# Mutations in a minibinder against a DinB-like protein

The binder covers a largely helical surface on a DinB-like domain-containing protein from unclassified Chloroflexota. This surface combines the target's N-terminal helix, helical segments near its C-terminus and neighboring loops. The 68-residue minibinder meets it with two helices. All structures and all effects on binding are computed, not measured.

Target sequence: MPNPLVQALIAHFDSVFEGPNGDYPAVLEALSGISVTQALWKPLPKQNSIWQIVEHLIASKEWQIDMLKQGQAASPVWTDHSGDEIEWQAALGQLRDAHHRLKLALAQVSEDELLTIPVAEWNRTLLELILSSGPAHEAHHAGQIDYLKGLQAK

Starting binder sequence: MDEKRKEGLKFLKVLLKLAKKSKDPNFFQFHFGFPVYYLSKDDDPEAKELLEYAKKWFKKNGLDTSFF

In silico complex, binder last:
Amino acid sequence: MPNPLVQALIAHFDSVFEGPNGDYPAVLEALSGISVTQALWKPLPKQNSIWQIVEHLIASKEWQIDMLKQGQAASPVWTDHSGDEIEWQAALGQLRDAHHRLKLALAQVSEDELLTIPVAEWNRTLLELILSSGPAHEAHHAGQIDYLKGLQAK
Amino acid sequence: MDEKRKEGLKFLKVLLKLAKKSKDPNFFQFHFGFPVYYLSKDDDPEAKELLEYAKKWFKKNGLDTSFF
């Protein structure tokens, strides 16, 4: 029998990433129809572009995968990005691939593992760490993406 | 009981257990939205009872109940 907690987590992650949900745009809904020009746009020089947010989400998903598999991970970083439409579409593909791999990693953990504390000084369960870095974090950034898209709409 | 109900009930129970032990129960508030939304469409007596318990616990602890 599939573990119901793990299945609920996968569904929760999917509702935030792909949708549907009742509350806010999913990550992929926010990203729908965004051109490379829109992805590169910054409202101010020090503000993150949509493309930078996408790369950060990829890094965050990789962090979650490493935490689920190894109980440790290097912190995700913000980086500058530039490129053409082909490179933009490749980044979106990498985001979807990272999400797929994250779900595979979730499916391999047990409820008992989710309730361990992998880093003693953080004093948070693995479940709490991935909830914080995953669904909540991604919902936050989906809102930012949607807002940045809206600023560029006519 | 359908599998989605079992999943929602389990997740809500685990979230409540962790939130009740936490020094910062607000950390969990966002994550309650998913199982609450899902179970709110269910006529199952256990689902209704658990949602009512969770809503009362939120009120008692000053947490936002608008999504219940």

Each mutant is made from, and compared with, the reference: the best design up to that point. Mutated residues always belong to the binder.

## 1. Phe27 to Trp and Phe30 to Ile

In the binder's second helix, Phe27 rests against target Arg124, Glu128 and Ser132, and Phe30 against target Val16, Tyr24, Pro135, Ala136 and Ala139. Should the binder carry Trp27 and Ile30, its predicted affinity falls sharply.

No reliable bound structure emerges. Ile may fill the hydrophobic site less well than a flat ring, or Trp may crowd its neighbors; the two effects cannot be separated.

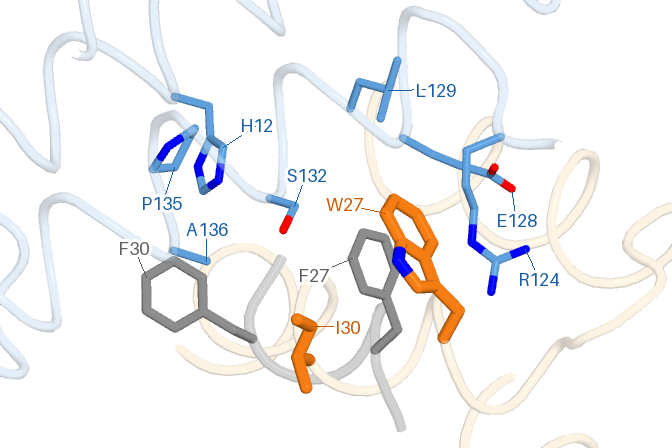
Phe27 to Trp and Phe30 to Ile near target Arg124, Glu128, Pro135 and Ala136, with old side chains gray, new ones orange and target residues blue. Dashes in these pictures mark polar contacts in a single prediction; the text goes by what most predictions agree on, which may be fewer bonds.

## 2. Leu18 to Phe

Leu18, in the first helix, touches target Leu127. Against the reference, the Phe18 mutant is predicted to be much weaker.

The binder can no longer be placed with confidence. Both side chains are hydrophobic, so the rigid ring probably has the wrong shape for this space.

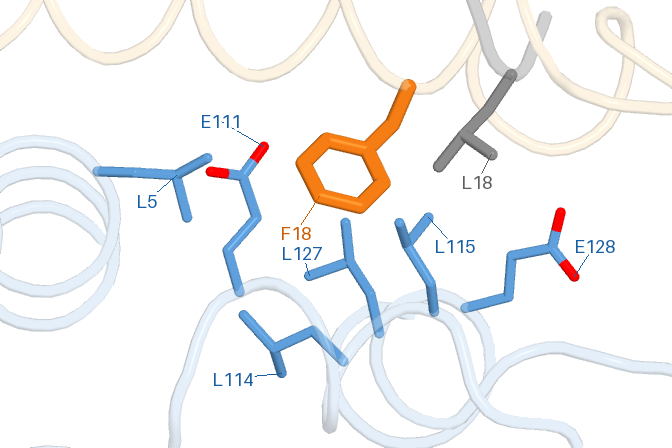
Leu18 to Phe near target Leu115, Leu127 and Glu128.

## 3. Glu3 to Asp and Leu18 to Phe

Glu3, early in the first helix, has no stable partner, while Leu18 lies against target Leu127. The Asp3/Phe18 form is modelled to grip the target far less tightly.

Its placement is again uncertain. Phe18 alone suffices for such a loss, and shortening the acidic side chain offers no rescue.

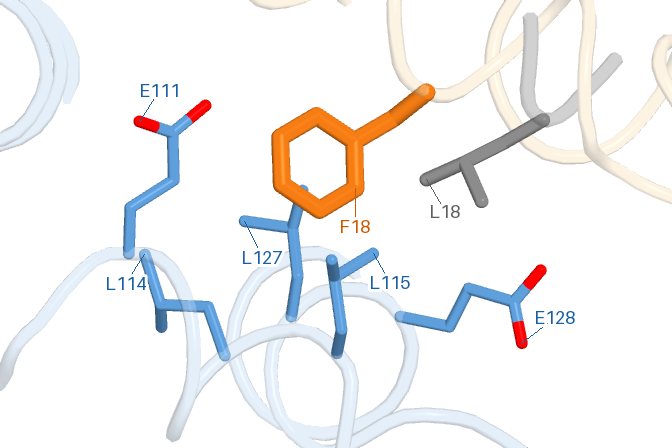
Leu18 to Phe in the double mutant, near target Leu115, Leu127 and Glu128.

## 4. Tyr37 to Lys

Tyr37, in the second helix, only grazes Gly22 in a target loop. The Lys37 mutant's predicted engagement with the target intensifies.

Lys37 forms a hydrogen bond to the backbone of target Asn21 and a salt bridge with target Asp23, although binder Phe11 loses contact with target Leu5. A flexible, positive side chain appears to suit this acidic loop better than a ring. This mutant becomes the reference.

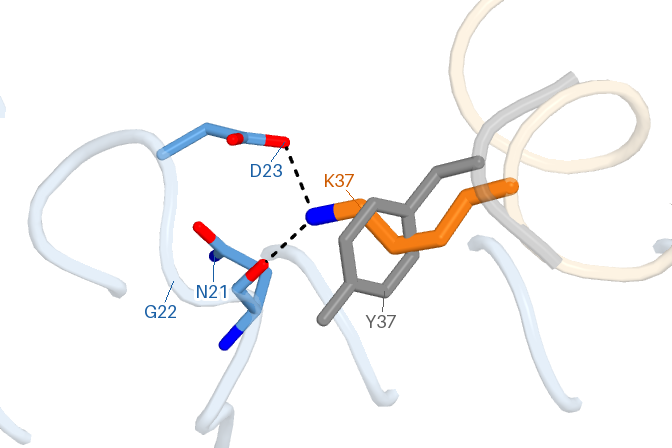
Tyr37 to Lys beside target Asn21, Gly22 and Asp23.

## 5. Phe30 to Ile and His31 to Glu

Phe30 occupies the hydrophobic site around target Val16 and Pro135. His31 hydrogen-bonds to target His12 and the Leu131 backbone, and packs against Leu131, Pro135 and Ala136. With Ile30 and Glu31, affinity is expected to drop steeply.

No dependable complex is obtained. Glu would bring a charge into largely nonpolar surroundings and cannot ordinarily donate a hydrogen bond as His does, but Ile30 may also contribute.

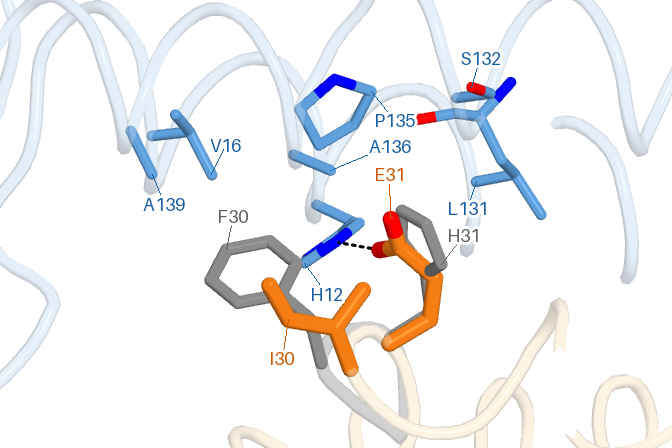
Phe30 to Ile and His31 to Glu near target His12, Val16, Leu131 and Pro135.

## 6. Phe27 to Lys

Phe27 lies against target Arg124, Glu128 and Ser132. The Lys27 mutant and the reference are about equivalent in predicted binding.

Lys27 makes no lasting contact, even with Glu128 nearby. The ring's packing on this polar patch therefore seems dispensable. The reference is unchanged.

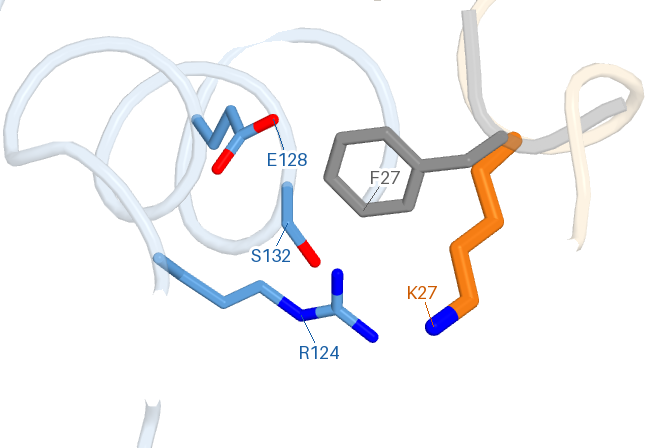
Phe27 to Lys near target Arg124, Glu128 and Ser132.

## 7. Lys10 to Leu

Lys10, in the first helix, packs against target Pro4 and Leu5 and forms a salt bridge with target Glu111. The Leu10 form has a much looser predicted grip.

Leu keeps the packing and loses the salt bridge. That loss need not be the cause, since a branched side chain may also sit awkwardly against the start of the target helix.

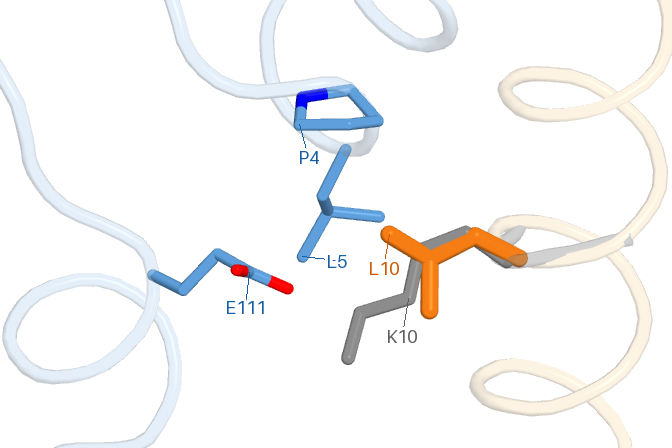
Lys10 to Leu near target Pro4, Leu5 and Glu111.

## 8. Lys6 to Met and Lys10 to Phe

Lys6, also in the first helix, brushes target Pro4, while Lys10 reaches target Pro4, Leu5 and Glu111. The Met6/Phe10 mutant's modelled engagement fades markedly.

Met6 still only brushes Pro4. Phe10 keeps Pro4 but loses Leu5 and the salt bridge, and binder Phe11 regains target Leu5. Poor tolerance of hydrophobic bulk at position 10 would fit, although Met6 is not tested alone.

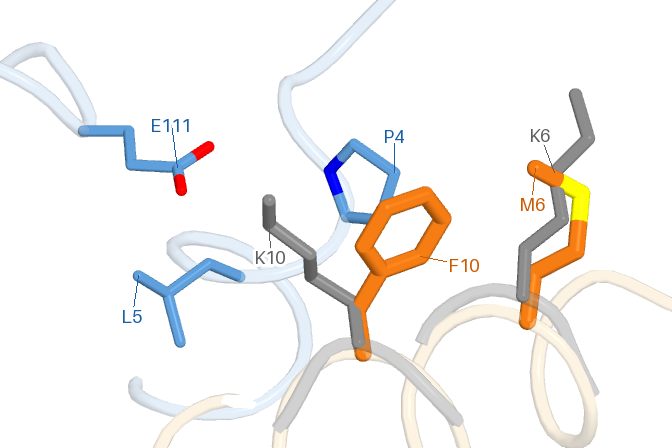
Lys6 to Met and Lys10 to Phe near target Pro4, Leu5 and Glu111.

## 9. Ser40 to Arg

Ser40, in the second helix, has no consistent contact with the target. Should the binder carry Arg40, its predicted affinity holds roughly steady.

Arg finds no partner either, suggesting that the position lies outside the interface. Binder Phe27 loses contact with target Arg124 at no evident cost. The mutation is not kept.

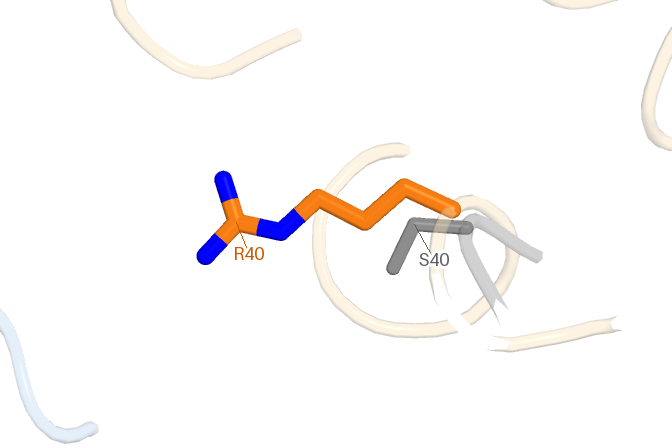
Ser40 to Arg, with no target residue close enough to be drawn.

## 10. Leu18 to Phe and Phe27 to Trp

In the current reference, Leu18 lightly touches target Thr125, Leu127 and Glu128, and Phe27 meets target Arg124, Glu128 and Ser132. By comparison, the Phe18/Trp27 mutant is computed to be far weaker.

Its binding mode is unresolved. Phe18 could account for this, as in mutant 2, so little is learned about Trp27.

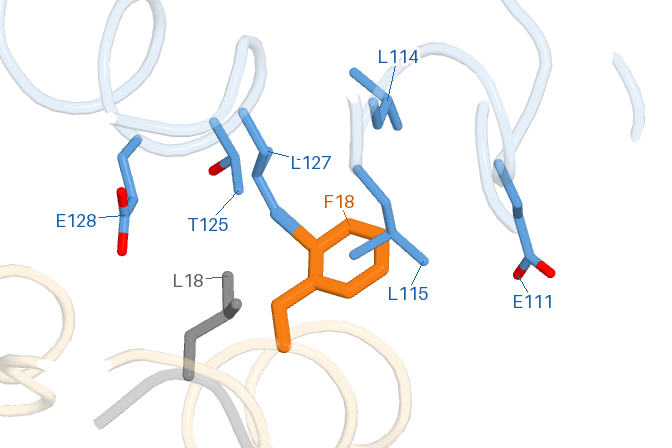
Leu18 to Phe near target Thr125, Leu127 and Glu128.

## 11. Lys10 to Met and His31 to Trp

Lys10 contacts target Pro4, Leu5 and Glu111, and His31 hydrogen-bonds to target His12 and the Leu131 backbone. The Met10/Trp31 form is predicted to hold the target far less tightly.

No convincing arrangement is found. Trp is probably too large to reproduce the histidine's bonding geometry, but Met10 may share responsibility.

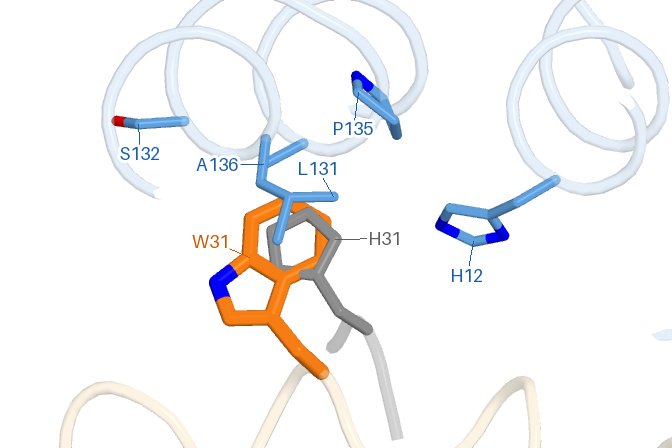
His31 to Trp near target His12, Leu131, Pro135 and Ala136.

## 12. Met1 to Pro and Glu7 to Gln

Met1, at the N-terminus, makes no stable contact. Glu7, in the first helix, packs against target Pro4, Gln7 and Ala8. The Pro1/Gln7 mutant's predicted engagement remains about steady.

Pro1 stays clear of the target, and binder Gln7 keeps the same partners, suggesting that this packing needs no negative charge. The reference stands.

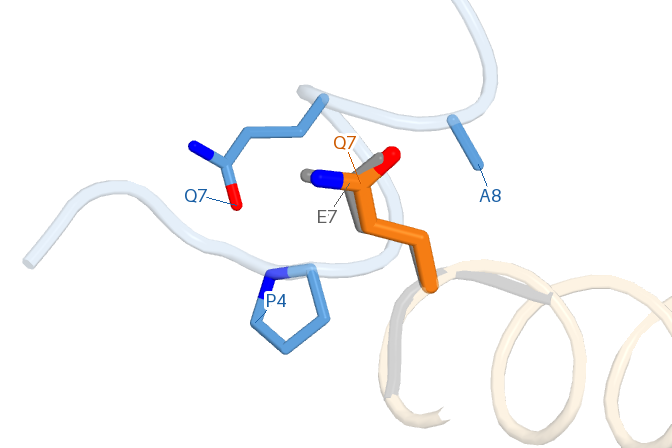
Glu7 to Gln against target Pro4, Gln7 and Ala8.

## 13. Glu7 to Gln and Lys10 to Ala

Glu7 lies on target Pro4, Gln7 and Ala8, and Lys10 on target Pro4 and Leu5, with its salt bridge to Glu111. With Gln7 and Ala10, the binder's affinity is expected to rise.

Both positions keep their packing, and the salt bridge disappears, so it is evidently not essential. Binder Lys6, Phe11 and Val14 gain packing against target Pro4, Leu5 and Leu127, respectively. A small residue at position 10 may let the helix settle closer, which would also explain the results with Leu and Phe. Ala10 is not tested alone, however, so the gain belongs to the pair. This mutant becomes the reference.

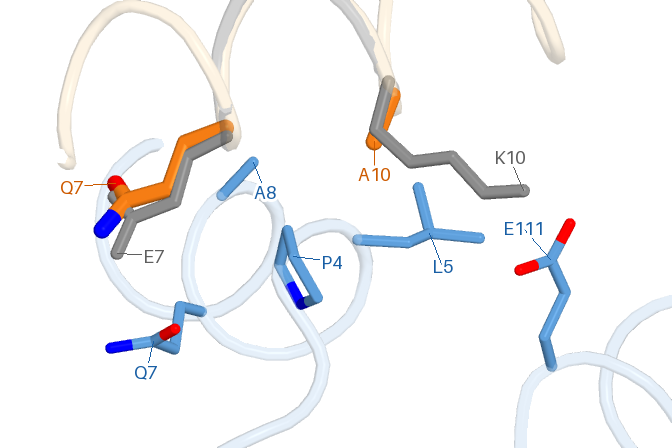
Glu7 to Gln and Lys10 to Ala near target Pro4, Leu5, Ala8 and Glu111.

## 14. Phe30 to Trp and Phe34 to Ser

Phe30 sits in the hydrophobic site around target Val16 and Pro135. Phe34, a helical turn further on, covers target Ala8, Ala11, His12 and Ser15. Relative to the reference, the Trp30/Ser34 mutant is predicted to be weaker.

Trp30 keeps the old contacts and adds target His12, and binder Leu18 gains target Leu115, but Ser34 retains only His12. Lost packing at position 34 is a plausible cause, though strain from Trp30 cannot be excluded.

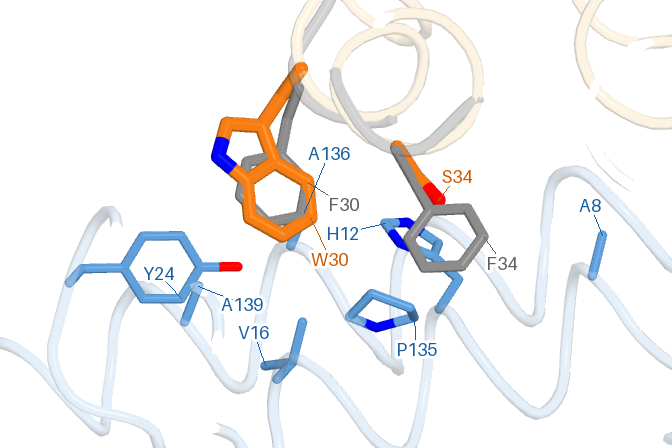
Phe30 to Trp and Phe34 to Ser near target Ala8, His12, Val16 and Pro135.

## 15. Leu18 to Arg

Leu18 now packs against target Leu127 and Glu128. The Arg18 form is modelled to grip about as tightly as the reference.

A salt bridge with Glu128 replaces the packing, apparently an even trade. Arg is large but flexible, and may bend in a way that Phe cannot. Leu18 is retained.

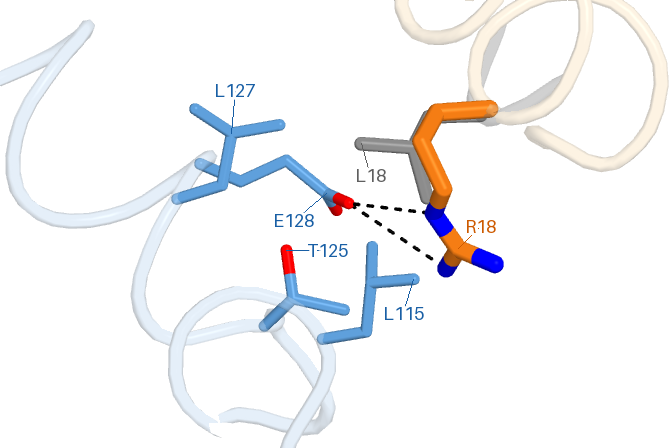
Leu18 to Arg near target Leu127 and Glu128.

## 16. Phe11 to Asp and Phe27 to Met

Phe11, in the first helix, nestles among target Leu5, Ala8, Leu9 and His12, while Phe27 touches target Glu128 and Ser132. The Asp11/Met27 mutant's predicted engagement fades drastically.

The complex cannot be modelled reliably. Since position 27 tolerates Lys, the likelier cause is Asp11, which would put a charge in a hydrophobic pocket, although neither mutation is isolated.

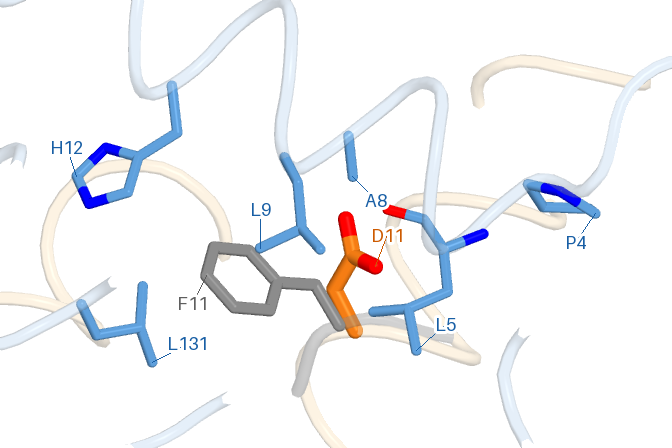
Phe11 to Asp, laid onto the earlier design's pose, near target Leu5, Ala8, Leu9 and His12.

## The best design and what the predictions favor

The best design is mutant 13, which carries Glu7 to Gln, Lys10 to Ala and Tyr37 to Lys. It is predicted to bind far better than the starting design, with a confidently modelled interface.

Final binder sequence: MDEKRKQGLAFLKVLLKLAKKSKDPNFFQFHFGFPVKYLSKDDDPEAKELLEYAKKWFKKNGLDTSFF

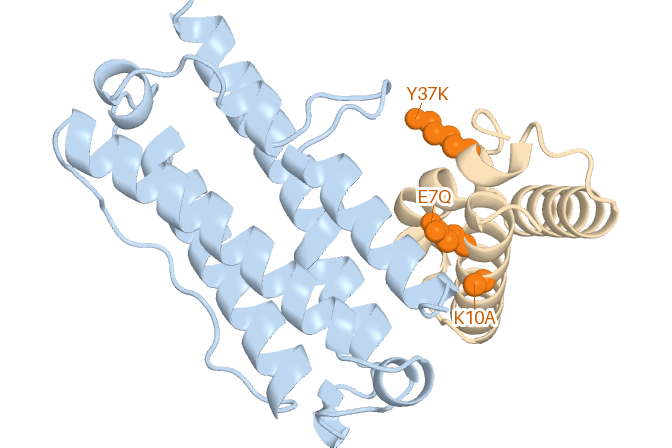
The final complex, with the target pale blue, the binder pale orange and side chains that differ from the start as orange spheres.

The predictions favor a largely aromatic core: binder Phe11 among target Leu5, Ala8 and Leu9, Phe30 between target Val16 and Pro135, and Phe34 along the target's first helix. Binder His31 adds hydrogen bonds to target His12 and the Leu131 backbone. These preferences are inferred from contacts and double mutants.

Around this core, the predictions favor Lys37 facing the target's Asp23 loop, and a small Ala10, together with Gln7, against target Pro4 and Leu5. Binder position 18 accepts Leu or Arg, while positions 27 and 40 tolerate the positive residues tried without gaining from them. The changes to avoid are Phe at position 18, bulky hydrophobic residues at position 10 and, more tentatively, acidic or poorly fitting replacements in the core.